Redesigning a minibinder against a mycobacterial polyketide cyclase

The target is a polyketide cyclase from Mycobacteriaceae: MRFDAIALAPQNADEFLRTAPLVTHVRRTFAAPADQVWEIVAGSRMWSWLPTVWGSRYPRAIDPAPGVVRDFQMHIFKWLIFAQHERLLEFDPAQMMMSYTATDATLPVFGSWCEHYRVEPENNGHATVDWTLACAPRYLRRIPGIRWGLRPVAAVLQPVFHFGLGGLERDLSRTPRAITAPPREPRTEKDPQ

The starting design is a 63-residue minibinder: MKEITFDQFYKAIMSEAEMEAVKALIEKRKANGGDDEEDDDEIDLQIDLIILRAQLNQILKEL

This is the structural model for those sequences.
Amino acid sequence: MRFDAIALAPQNADEFLRTAPLVTHVRRTFAAPADQVWEIVAGSRMWSWLPTVWGSRYPRAIDPAPGVVRDFQMHIFKWLIFAQHERLLEFDPAQMMMSYTATDATLPVFGSWCEHYRVEPENNGHATVDWTLACAPRYLRRIPGIRWGLRPVAAVLQPVFHFGLGGLERDLSRTPRAITAPPREPRTEKDPQ
Amino acid sequence: MKEITFDQFYKAIMSEAEMEAVKALIEKRKANGGDDEEDDDEIDLQIDLIILRAQLNQILKEL
């Protein structure tokens, strides 16, 4: 049993990220090289420093690429509370950019769901994560003015998400790198078979 | 991170009666064929309420 999202075609993702009823934009700078930050952002442990997030799992032996589906799970302590499948729309390690959309979930709460990440190197060897979350409600859309009513909700959520994104520093602490090196291309290729 | 299937999740939190109620709602939504967005939205809300209530009840029993 699963509950399909309202499909979001790849060509519509950029417009949805700007115009969805609920959009949050978070930018946060980390004292680490951009490639190290990108490895966490694009990896299976993104957001896993949060007590409710187990992370996102890629299929075994498949490198991230557009069209790849990964599994996302949320827990409160030992209890699974939400899970969804996420299809990559964009994956560009050279630009340190990715986006994905939800395809199906354990609950029919959301209609369409899209996230966009970019890691930007800074002049001082730091890195900035630019994260956009866009969502359309499934069954609240008939409430008059819902699109306008959700804008204040996004504004309240933004500082919460900004604080939550800051936990990425915990994963950086496990494998710190020197900040004196200029940013370089992220590792995008494993050994060919 | 543990692999938990969606079906394992539902079986862990819902009774047979709750599973049957959700399946009946899914069949009703499928029978609509996308022609009645208002009814589909009401069905989806009812499904959410059943699953979320069952999940909350399971958590409360295990505390």

The site spans several target strands and nearby loops. It offers nonpolar surface at M1 and F3, W79 to I81, and L107 to V109, while R138, R141 and R142 form a basic patch around Y139. The binder meets it with an N-terminal loop and three helices. All structures and effects described here come from computational prediction, and real binding may differ. Each variant is built on the best design so far, the incumbent, and compared with it.

1. D41→Y/I51→M changes two residues in the binder's third helix. D41 forms salt bridges with target R141 and R142 and rests against Y139, while I51 contacts target F3 and L107. The result is a large predicted loss, and the starting design stays. The variant cannot be placed reliably on the target, so contacts cannot show which swap is responsible.

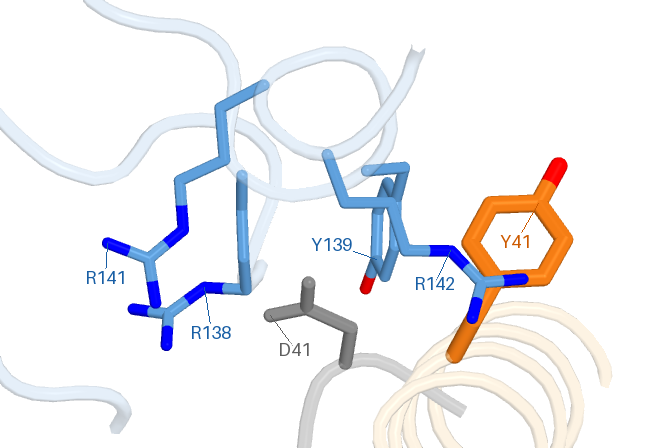
D41→Y beside target R138, Y139, R141 and R142, with the old side chain gray, the new one orange and target residues blue. In every panel, a dashed line is a polar contact in that particular model; the discussion ignores those that don't recur across predictions.

2. D48→S shortens a third-helix residue that lies against target P108 and V109 and hydrogen-bonds to Y139. The swap is predicted to be neutral and is not kept. Serine retains the hydrogen bond but gives up the packing. New backbone hydrogen bonds, from binder E37 and D44 to target R142 and Y139 respectively, may compensate. The charge at position 48 appears dispensable.

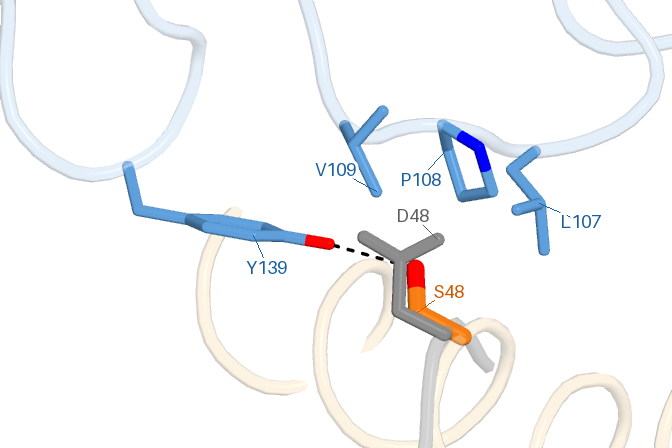
D48→S with target L107, P108, V109 and Y139.

3. F6→Y adds a hydroxyl to a first-helix ring that sits among target R2, A83, H85, A105 and T106. Predicted affinity increases, and this variant becomes the incumbent. Tyrosine preserves the packing and hydrogen-bonds to both the side chains and backbone of target H85 and D104. The gain probably arises because the ring already points toward polar groups that can satisfy a hydroxyl.

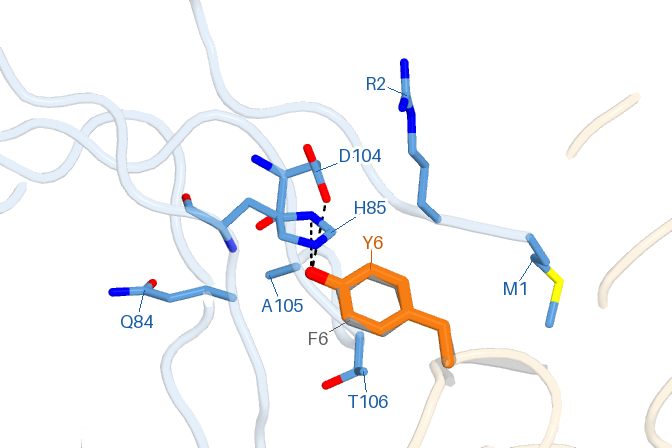
F6→Y among target R2, H85, D104, A105 and T106.

4. D41→Y, now alone, replaces the aspartate that pairs with target R141 and R142 and touches Y139. The variant is predicted to bind worse and is dropped. The new ring lies against target Y139 and R142, but the salt bridges vanish, and binder L45 and D48 lose their contacts with target Y139. Aromatic packing seems a poor substitute for negative charge beside these arginines.

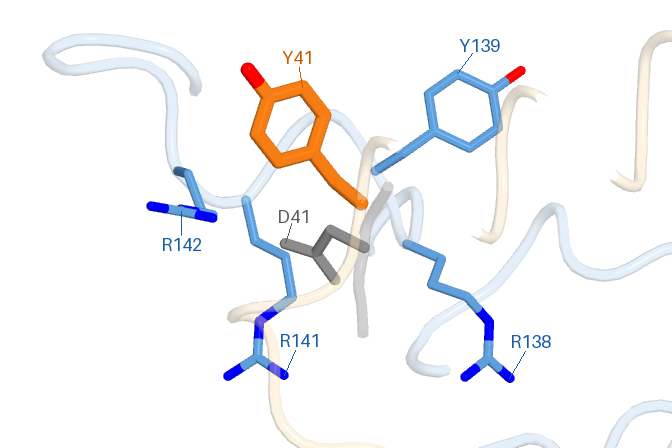
D41→Y near target R138, Y139, R141 and R142.

5. M14→D/I47→V puts a charge on a loop position that only grazes target M1, and trims a third-helix residue that contacts target F3 and P108. Predicted affinity decreases sharply, so the incumbent stands. No dependable bound arrangement emerges. Reduced nonpolar contact at 47 or a disturbed binder fold around 14 could contribute, but the two cannot be separated.

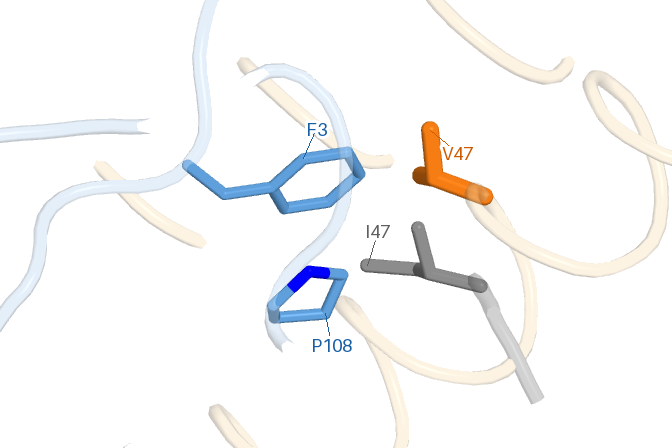
I47→V with target F3 and P108.

6. V22→F enlarges a second-helix residue that touches target M1. This variant is expected to be a weaker binder and is set aside. Phenylalanine reaches target F3 as well as M1, and some packing appears elsewhere, but hydrogen bonds from binder I4 to target Q73 and from binder Q55 to target L80 are lost. The larger ring may shift the binder enough to spoil distant contacts.

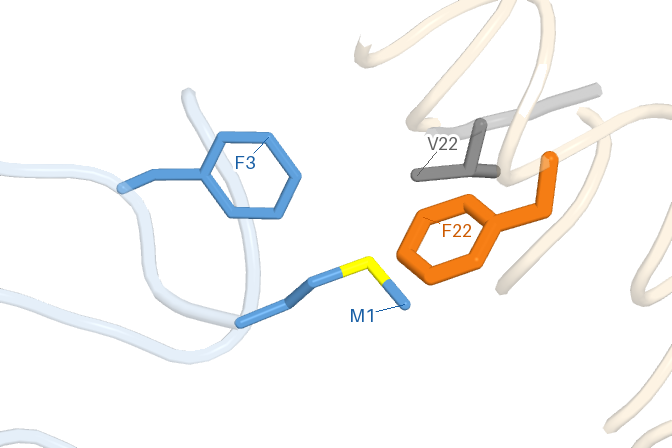
V22→F beside target M1 and F3.

7. E3→W/Q55→M alters the N-terminal loop and the third helix. E3 sits near the like charge of target D71, while Q55 contacts target I81 and hydrogen-bonds to the backbone of L80. The pair brings a predicted gain, and both swaps are carried forward. Binder W3 spreads over target S56, R57, D71, F72 and Q73. Binder M55 still meets target I81, without the hydrogen bond, and binder D44 and L45 gain contacts with target Y139. Exchanging repulsion for broad packing at position 3 is a plausible cause, although neither swap is tested alone.

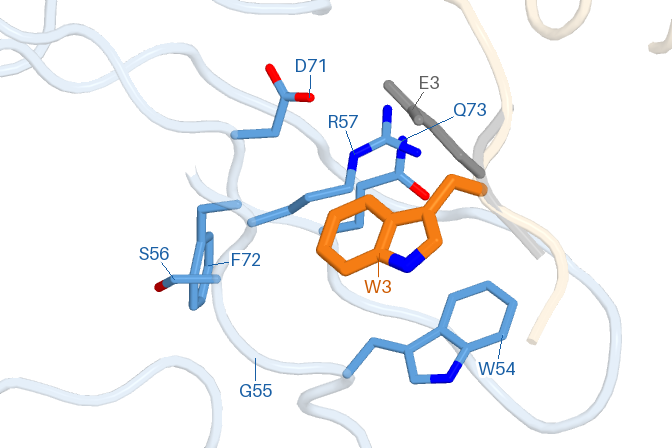
E3→W with target W54 to R57 and D71 to Q73.

8. I26→V removes a methyl group from a second-helix residue lying against target M1 and F3. Predicted affinity is essentially unchanged, and the incumbent keeps isoleucine. Valine only brushes those residues, binder M19 leaves target M1, and binder W3 picks up target G55. Close packing at position 26 seems to contribute little.

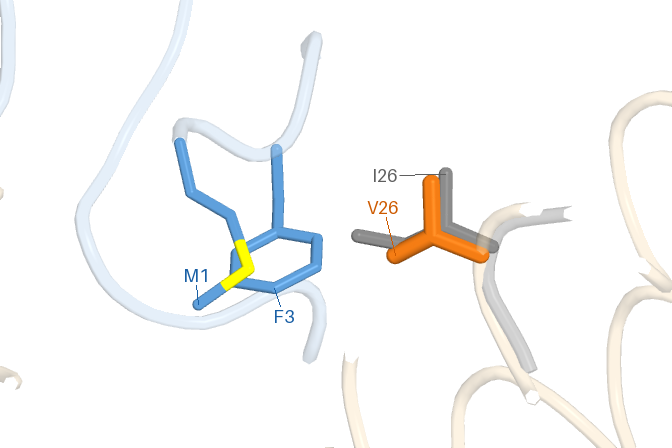
I26→V next to target M1 and F3.

9. R29→P/I51→Y replaces a second-helix arginine near the like charge of target R138, along with the isoleucine that contacts target F3 and L107. The combination is predicted to be strongly deleterious and is rejected. The modelled complex is too uncertain to yield contacts. Proline may disrupt the helix, since it cannot donate a backbone hydrogen bond, or tyrosine may be too bulky at 51.

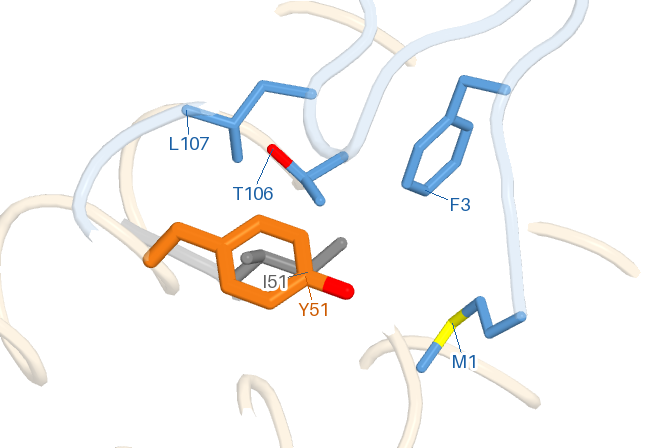
I51→Y among target M1, F3, T106 and L107.

10. D48→W places a large aromatic group where aspartate contacts target P108 and V109 and hydrogen-bonds to Y139 and the V109 backbone. The variant is predicted to bind better and takes over as incumbent. Tryptophan lies against target L107, P108, V109 and Y139, with hydrogen bonds to Y139 and the P108 backbone. Binder W3, D7 and Y10 give up some contact. Since serine made no difference here, the benefit probably comes from covering nonpolar surface rather than simply removing charge.

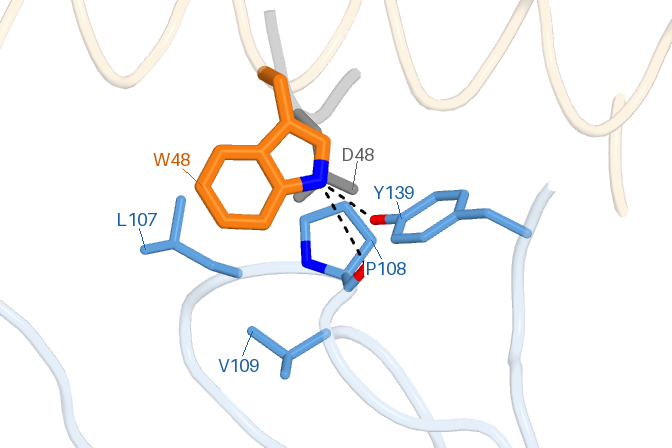
D48→W with target L107, P108, V109 and Y139.

11. M1→V/M55→W changes the binder's first residue, which rests on target W54, and the methionine against target I81. A large predicted loss follows, and neither swap is kept. Both new residues retain those partners. Binder I47 loses target P108, while binder W3 and K23 gain target S56 and M1 respectively. These modest changes do not explain so large an effect.

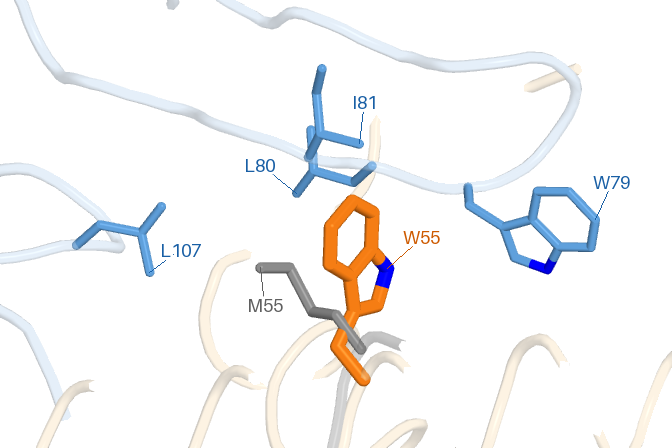
M55→W near target W79, L80, I81 and L107.

12. M1→G removes the binder side chain that lies on target W54. The variant is predicted to bind about as well as the incumbent, which stays. Glycine scarcely reaches target W54, and binder V22 loses contact with target F3. Packing at position 1 thus appears optional. This casts suspicion on M55→W in the previous variant, though valine need not behave like glycine.

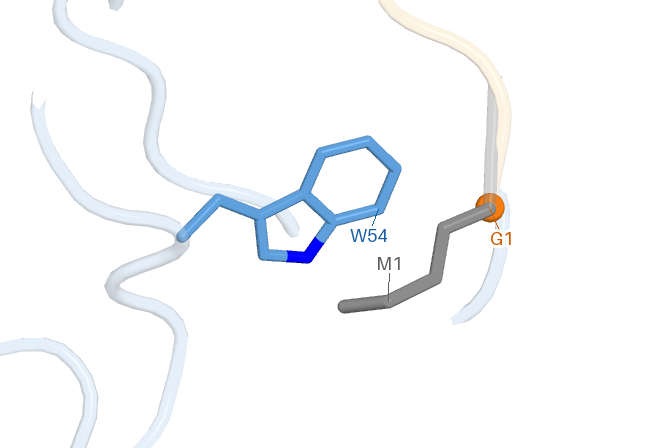
M1→G beside target W54.

13. I4→M changes a loop residue that contacts target H75 and L80 and makes a backbone hydrogen bond to target Q73. There is no appreciable predicted gain or loss, so isoleucine remains. Methionine loses target H75 but keeps the other interactions. The position may be tolerant because its hydrogen bond comes from the backbone.

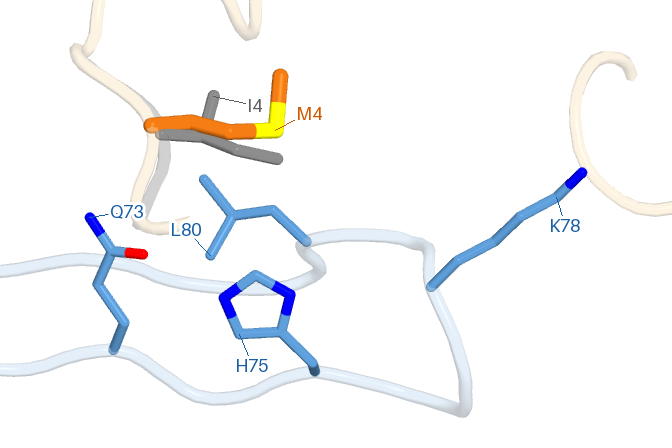
I4→M with target Q73, H75, K78 and L80.

14. E62→D shortens an acidic residue near the binder's C-terminus that forms a salt bridge with target K78 and both touches and hydrogen-bonds to W79. Predicted affinity holds level, and the swap is not adopted. Aspartate maintains these interactions and also rests against target K78, suggesting that either acid can span the gap.

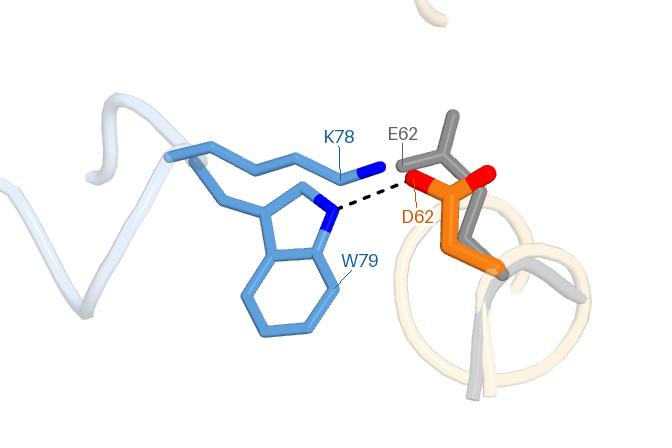
E62→D beside target K78 and W79.

15. I4→M/I51→M replaces two isoleucines, the first contacting target Q73, H75 and L80, the second target F3 and L107. The variant is expected to be a weaker binder, and the incumbent is retained. Binder M4 again loses target H75. Binder M51 keeps target L107, but both it and binder V22 lose target F3, while binder K23 and Q58 gain contacts elsewhere. Because I4→M alone is predicted to be neutral, I51→M is the likely cause, perhaps because branched isoleucine fits against target F3 better than flexible methionine.

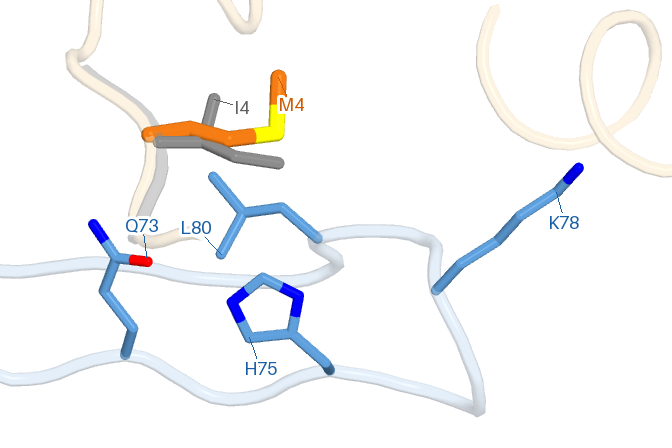
I4→M among target Q73, H75, K78 and L80.

The best design is variant 10, which carries E3→W/F6→Y/D48→W/Q55→M. Its interface is modelled with confidence, and it is predicted to bind far better than the starting design.

Its sequence is: MKWITYDQFYKAIMSEAEMEAVKALIEKRKANGGDDEEDDDEIDLQIWLIILRAMLNQILKEL

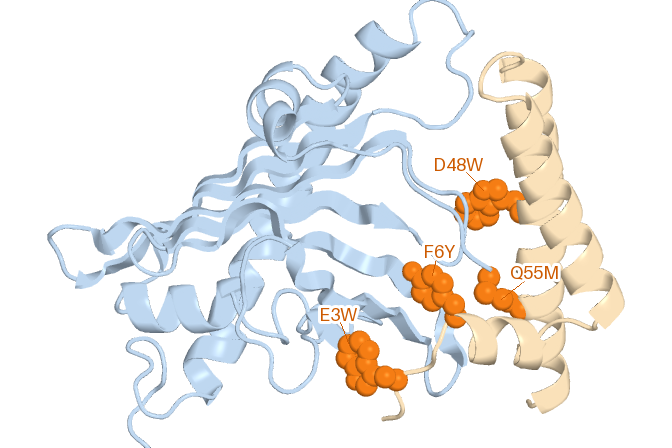
The final complex, with the target pale blue, the binder pale orange and side chains that differ from the start as orange spheres.

Against this target, the predictions favor aromatic residues that combine packing with hydrogen bonding: tyrosine at binder position 6, reaching target H85 and D104, and tryptophan at 48, covering target L107 to V109 and Y139. Tryptophan at 3 and methionine at 55 are favored as a pair. Aspartate is preferred to tyrosine at 41, beside the target's arginines, and isoleucine appears to suit 51, against target F3 and L107. Binder F9, Y10, D44, I47 and I59 also support the modelled interface, though none is varied alone. Positions 1, 4, 26 and 62 tolerate glycine, methionine, valine and aspartate respectively.

Added bulk is not favored everywhere: the predictions argue against phenylalanine at 22 and, less directly, tryptophan at 55. They also strongly disfavor M14→D/I47→V and R29→P/I51→Y, without showing which member of each pair to avoid.